# Reshaping a nanobody against an archaeal HNH endonuclease

Target, an archaeal HNH endonuclease or one domain of it: MHKYKVPRQEEKCVICDRLRESESLYCKYHRLAYERLKSGYNEWRKRKKNITWSKYLDVVYNNKYTGKWIKEVIEGIRRGKHEGKT

Starting nanobody: QVQLQESGGGLVQAGGSLRLSCAASGSISSIDVMGWYRQAPGKEREFVAAIFSGGGTAYADSVKGRFTISRDNAKNTVYLQMNSLKPEDTAVYYCAVDLVGRIKRLYWGQGTQVTVSS

Folding the sequences together gives this model.
Amino acid sequence: MHKYKVPRQEEKCVICDRLRESESLYCKYHRLAYERLKSGYNEWRKRKKNITWSKYLDVVYNNKYTGKWIKEVIEGIRRGKHEGKT
Amino acid sequence: QVQLQESGGGLVQAGGSLRLSCAASGSISSIDVMGWYRQAPGKEREFVAAIFSGGGTAYADSVKGRFTISRDNAKNTVYLQMNSLKPEDTAVYYCAVDLVGRIKRLYWGQGTQVTVSS
Repeated sequence: MHKYKVPRQEEKCVICDRLRESESLYCKYHRLAYERLKSGYNEWRKRKKNITWSKYLDVVYNNKYTGKWIKEVIEGIRRGKHEGKT
Repeated sequence: QVQLQESGGGLVQAGGSLRLSCAASGSISSIDVMGWYRQAPGKEREFVAAIFSGGGTAYADSVKGRFTISRDNAKNTVYLQMNSLKPEDTAVYYCAVDLVGRIKRLYWGQGTQVTVSS
């Protein structure tokens, strides 16, 4: 049984300061959002086979009902971790 | 199945440079993120850098300003340009990819050794 180790910067979510999960780039919350995002794309492609990942992300990002976690994942895909410059 | 082929590792003196490559092939859907992790002797595997399909990047603080990640989407290949190498960069470097068509798994390469002598 492994003991908890003190978190280091290299072990954090690529979106936020939470620990990322094992073998993931994301913490629990952003991973779940990312999985929902991928699931939605794969379902969408069953009806619109020519939609690209990039176009799908645009549609989801601009939907006012899309949750915060999913929008943050899309921002990460486009710009990476934003550390606040202004 | 997905195959990852890593190259570019080796032995270099401190202050030197290396460029790692990793090409993904096989039954692949769209690749969203490609990246690099490393594991030094006696340490746990740690994140180094990632690049997403939209151009977003993330770097570990220990490599910012020295390492640059890039990708060639037509070749499904990720590169890591490592400059100003230090002995503490010595590790096995692992390529990782995340496929849009696979919900829950990163795919991992076999690793390539980078050794930085002082």

The site combines a largely nonpolar patch (target Val14, Leu25, Tyr26 and Ile77) with helical surfaces bearing Tyr34, Lys38 and Trp53. The binder meets it with all three CDR loops and part of its framework. Residues are numbered sequentially along each chain, without an antibody scheme.

All structures and binding effects here are model predictions, and experiments might show something different. Each round alters the baseline, the best design so far.

## Round 1: F52V

Would you expect F52V to help this binder engage the target?

Result: No, it is predicted to hinder engagement greatly.

In CDR2, Phe52 rests against target Val14, Tyr26 and Ile77. With valine, the binder has no reliable placement, perhaps because the short side chain cannot span this patch. Phe52 stays.

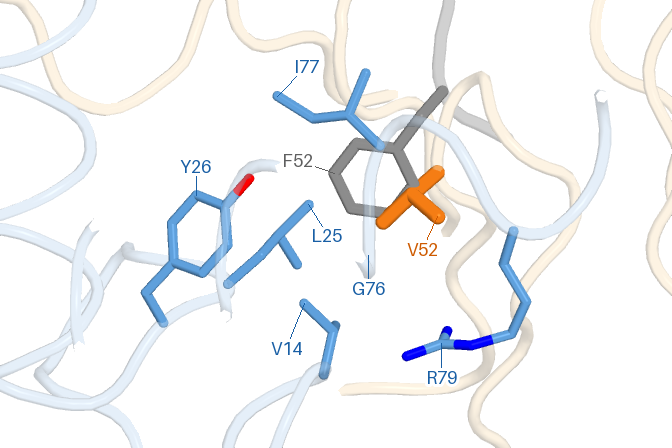
F52V near target Val14, Tyr26 and Ile77, with the old side chain gray, the new one orange and target residues blue. Here and below, any dashes link polar atoms that lie close in one sampled model; some don't hold up in repeat predictions, and the text doesn't count them.

## Round 2: F52H/G54A/G101S

Is this binder improved by F52H/G54A/G101S?

Result: It appears not; predicted binding worsens.

His52 keeps the contact with target Ile77 and hydrogen-bonds to Tyr26, but loses the packing against Val14 and Tyr26. Ala54 meets target Arg78, while Ser101, like the glycine before it, only grazes target Asn42. A smaller, more polar ring at 52 may be the cost, though the changes cannot be separated. None is kept.

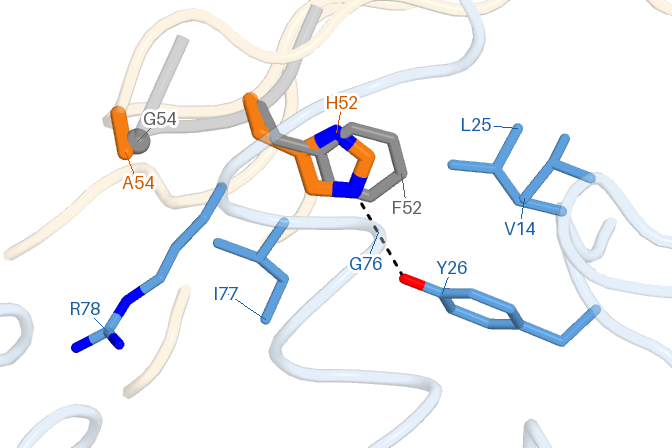
F52H/G54A near target Val14, Tyr26, Ile77 and Arg78.

## Round 3: F52D/L99M/V100I

Does F52D/L99M/V100I reduce the binder's affinity for the target?

Result: Yes, it sharply reduces predicted affinity.

In the baseline's CDR3, Leu99 and Val100 form backbone hydrogen bonds with target Lys38 and Asn42, and Val100 lies against target Tyr41 and Trp53. The variant cannot be placed with confidence. Putting aspartate's charge on the nonpolar patch is a plausible cause, but the CDR3 changes may contribute. The baseline stands.

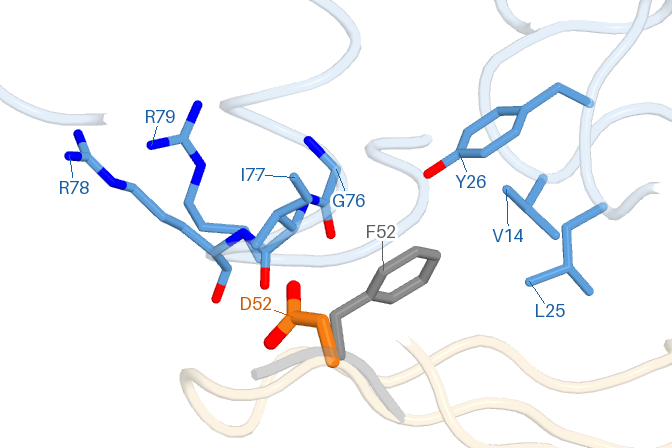
F52D laid onto the baseline's pose, near target Val14, Tyr26 and Ile77.

## Round 4: G55P/G56K/L99V

Could you say whether G55P/G56K/L99V is favourable for binding?

Result: No, it is modelled as unfavourable.

Binder Gly55 skims target Ile77 and Arg78, and Gly56 bonds to both, backbone to backbone. No dependable pose shows whether those bonds, or that of Leu99 to target Lys38, survive. Glycine allows backbone angles that other residues resist, so these replacements may distort CDR2. All three changes are dropped.

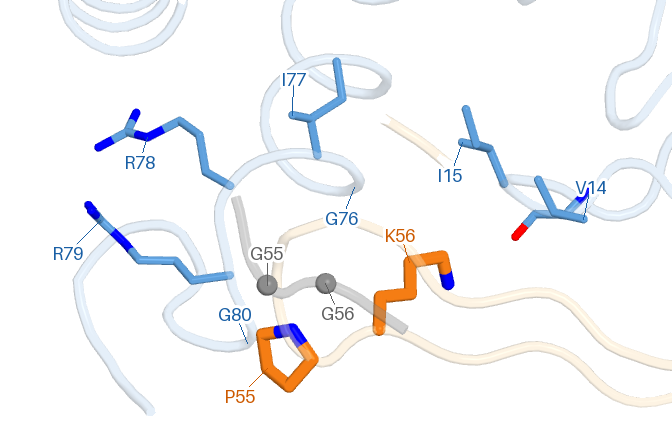
G55P/G56K near target Ile77, Arg78 and Arg79.

## Round 5: G54F/G55Y/R102D

What is the expected effect of G54F/G55Y/R102D on binding?

Result: It is expected to diminish binding greatly.

Two bulky rings replace glycines that brush target Ile77 and Arg78. The charge also reverses at binder position 102, which has a backbone hydrogen bond with target Lys38. Crowding in CDR2 is possible, but the variant's pose is too uncertain to assign blame. The baseline is unchanged.

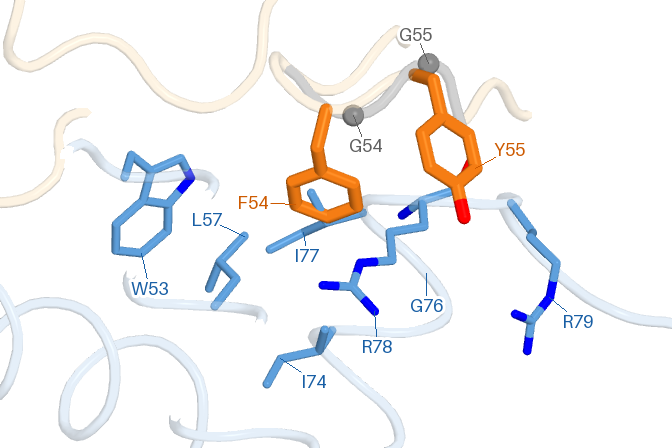
G54F/G55Y laid onto the baseline's pose, near target Trp53, Ile77 and Arg78.

## Round 6: D32A

Were the binder to carry D32A, how would it fare?

Result: Likely worse than the baseline in predicted binding.

In CDR1, Asp32 hydrogen-bonds to target Tyr34 and Trp53 and touches Ile77. Alanine's side chain cannot accept these bonds, which may explain why the variant finds no convincing pose. Asp32 stays.

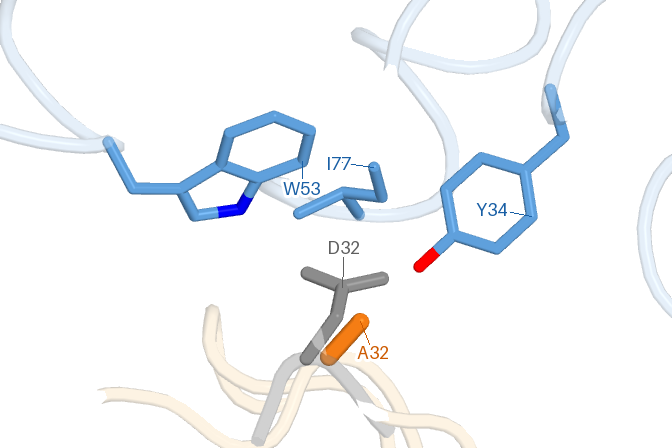
D32A near target Tyr34, Trp53 and Ile77.

## Round 7: V33I

Would you expect V33I to help the binder engage the target?

Result: Yes, it is predicted to help.

Binder Val33 contacts target Leu25. Isoleucine, one carbon larger, keeps that contact and reaches Tyr34 too, probably filling a small nonpolar gap. Elsewhere, binder Phe47 gains contact with target Arg20, while binder Asp32 loses its contact with Ile77. V33I joins the baseline.

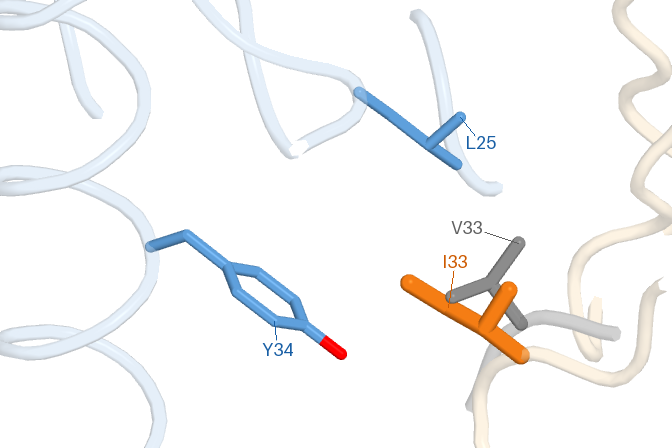
V33I near target Leu25 and Tyr34.

## Round 8: F52W/G54E/R102T

Is the binder improved by F52W/G54E/R102T?

Result: It appears so; predicted binding improves.

In this baseline, Phe52 touches target Leu25, Tyr26 and Ile77. Tryptophan's larger ring system covers these plus Val14, and the residue hydrogen-bonds to Tyr26. Binder Glu54 trades glycine's backbone bond with target Ile77 for a hydrogen bond to target Ser54 and packing against Ser54, Ile77 and Arg78. Thr102 preserves the backbone bond with target Lys38. This round cannot divide the credit, and all three changes carry forward.

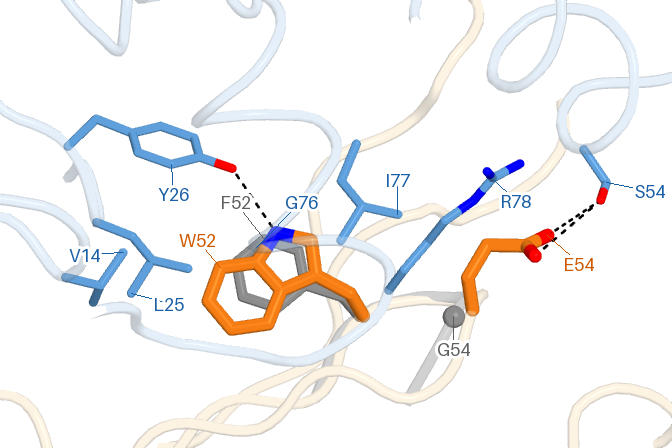
F52W/G54E near target Val14, Tyr26, Ser54, Ile77 and Arg78.

## Round 9: K104Y

Does K104Y reduce the binder's affinity?

Result: No, it raises the predicted affinity.

In CDR3, Lys104 has no lasting partner. Tyrosine settles among target Ser24, Tyr26, Arg31, Tyr34 and Glu35 and hydrogen-bonds to the backbone of Leu25. A broad ring with a polar tip seems to suit this mixed surface, outweighing some packing lost elsewhere. K104Y is kept.

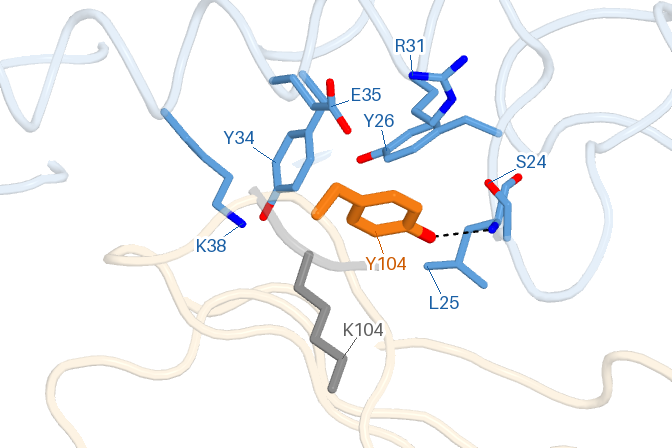
K104Y near target Ser24, Leu25, Tyr26, Arg31, Tyr34 and Glu35.

## Round 10: L106M

Is L106M a favourable change for binding?

Result: No, it is computed to be strongly unfavourable.

Binder Leu106 hardly reaches target Glu23 and Ser24, whereas methionine presses against both, plus Arg20 and Leu25. However, binder Tyr37 and Tyr104 lose their hydrogen bonds to the target backbone at Ser24 and Leu25. The extra packing seems to displace more valuable interactions, and Leu106 stays.

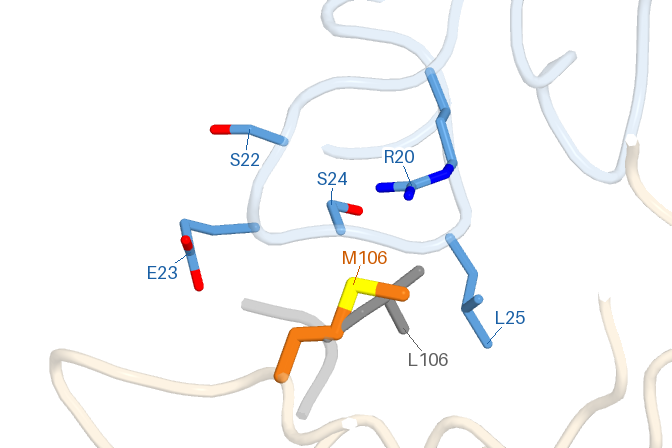
L106M near target Arg20, Glu23, Ser24 and Leu25, with the old binder laid onto the new pose.

## Round 11: G55R

What effect is G55R expected to have on binding?

Result: It is expected to weaken binding severely.

Binder Gly55 makes only glancing contact with target Ile77 and Gly80, yet arginine here leaves the complex without a trustworthy pose. Glycine's value may lie in the loop shape it permits. The change is discarded.

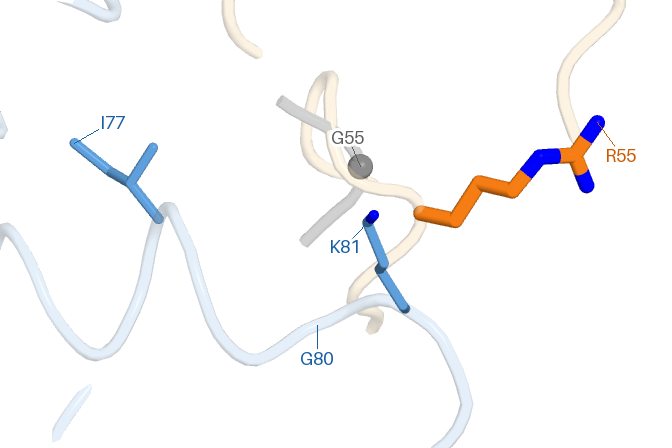
G55R near target Ile77, Gly80 and Lys81.

## Round 12: T102R

Were the binder to carry T102R, how would it compare?

Result: It is predicted to be on par with the baseline.

Restoring arginine preserves the backbone hydrogen bond with target Lys38. This suggests that R102T contributed little in round 8. Thr102 remains.

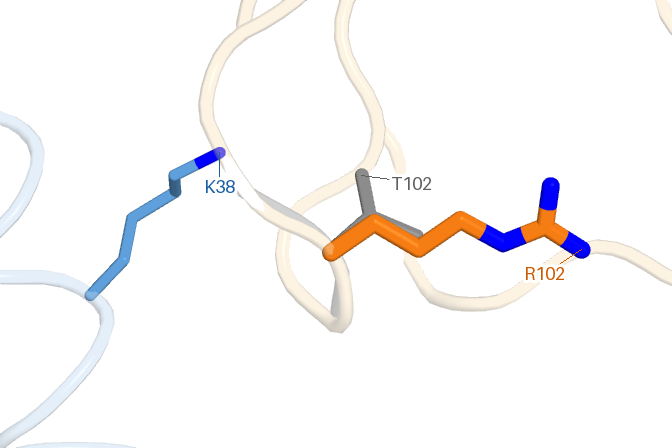
T102R near target Lys38.

## Round 13: E54G

Would you expect E54G to help engagement?

Result: No, modelled engagement seems unaffected.

Removing binder Glu54 sacrifices its hydrogen bond to target Ser54 and the salt bridge it now makes with Arg78. Glycine regains the backbone bond with target Ile77, which may compensate. Together with round 12, this points to Trp52 as the likely source of round 8's gain. Glu54 remains.

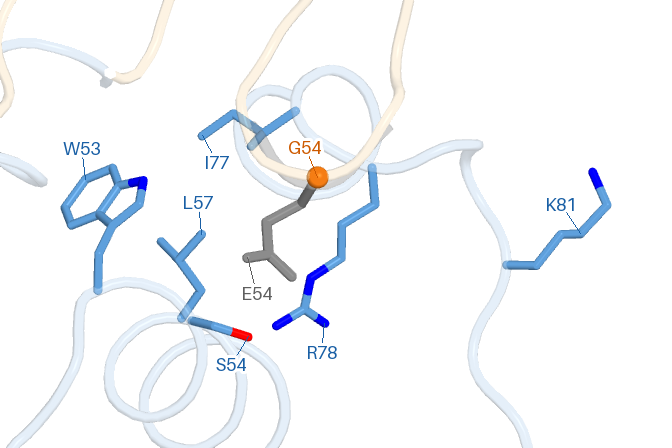
E54G near target Ser54, Ile77 and Arg78.

## Round 14: W52Y

Is the binder improved by W52Y?

Result: It appears not; predicted binding becomes far worse.

Binder Trp52 spans target Val14, Leu25, Tyr26 and Ile77, while tyrosine holds no consistent contact. Since phenylalanine also fitted here, an aromatic ring alone seems insufficient, and tyrosine's hydroxyl may be hard to accommodate. Trp52 stays.

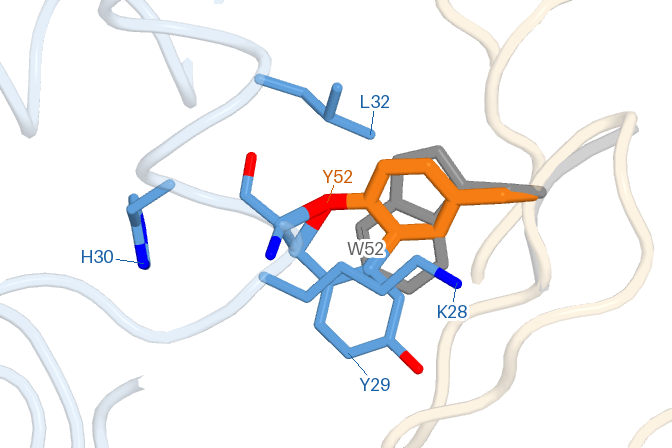
W52Y with target Lys28, Tyr29, His30 and Leu32, the old binder laid onto the new pose.

## Round 15: G55N

Does G55N reduce affinity for the target?

Result: Yes, computed affinity falls steeply.

Like glycine, Asn55 only skirts the target around Ile77 and Gly80. In CDR3, binder Val100 loses its backbone bond with target Asn42. The local contacts do not explain so large a drop, though it fits a need for glycine's flexibility. Gly55 stays.

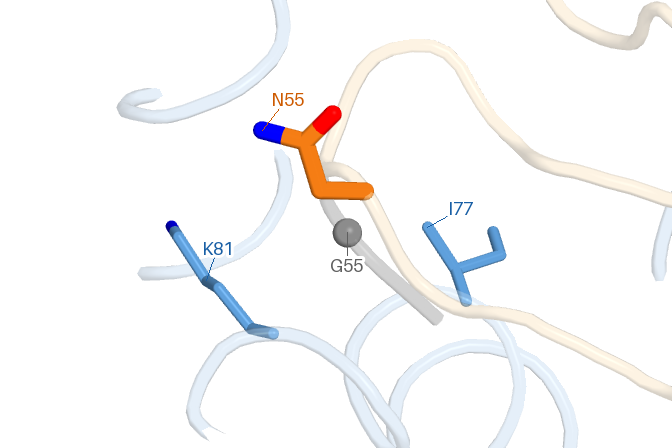
G55N near target Ile77 and Lys81.

## Round 16: T102V

Could you say whether T102V favours binding?

Result: It is predicted to be neutral, neither favourable nor harmful.

Valine keeps the backbone bond with target Lys38, as threonine and arginine do, so the side chain seems to matter little. Binder Tyr104 loses some contacts while Asp32, Gly56 and Asp98 gain others, possibly balancing out. Thr102 remains.

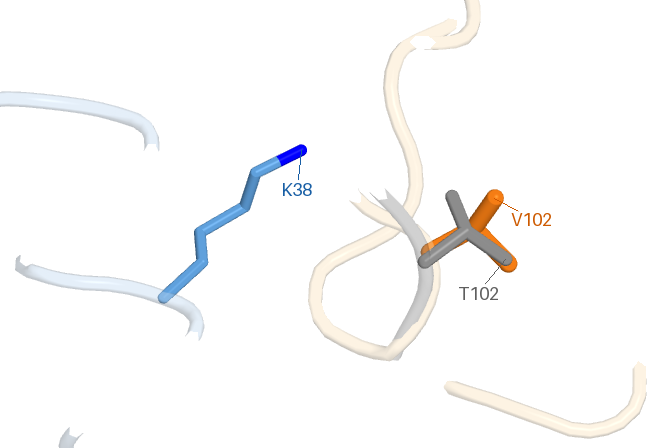
T102V near target Lys38.

## The resulting design: V33I/F52W/G54E/R102T/K104Y

The best design overall is: QVQLQESGGGLVQAGGSLRLSCAASGSISSIDIMGWYRQAPGKEREFVAAIWSEGGTAYADSVKGRFTISRDNAKNTVYLQMNSLKPEDTAVYYCAVDLVGTIYRLYWGQGTQVTVSS

It is predicted to bind far better than the starting nanobody, and its interface is modelled with confidence.

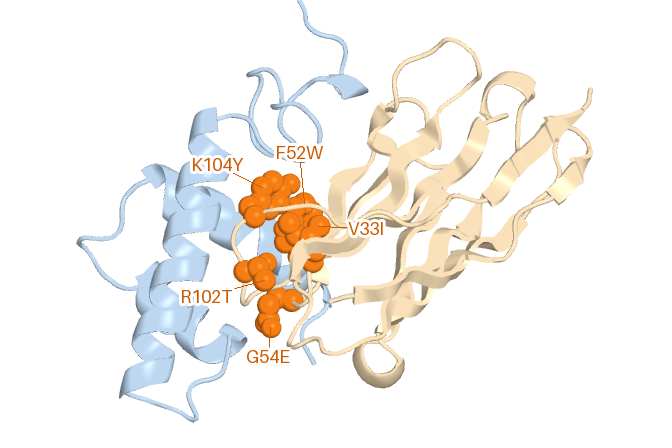
The final complex, with the target pale blue, the binder pale orange and side chains that differ from the start as orange spheres.

## What this target wants from a binder

The predictions favour a large, mostly nonpolar ring at binder position 52, with tryptophan the apparent best fit over target Val14, Leu25, Tyr26 and Ile77. They also favour isoleucine at 33, bridging target Leu25 and Tyr34, and tyrosine at 104, combining broad packing with a bond to the target backbone. Binder Asp32 is worth keeping for its hydrogen bonds to target Tyr34 and Trp53, as is Gly55, probably for loop shape.

Binder positions 54 and 102 are more forgiving: glutamate or glycine serves at 54, and arginine, threonine or valine at 102.

The predictions argue against valine or tyrosine at 52, alanine at 32 and replacing Gly55. Histidine or aspartate at 52 and lysine at 56 are suspect, though tried only alongside other changes. They also disfavour methionine at 106, where added packing comes with the loss of hydrogen bonds to target Ser24 and Leu25.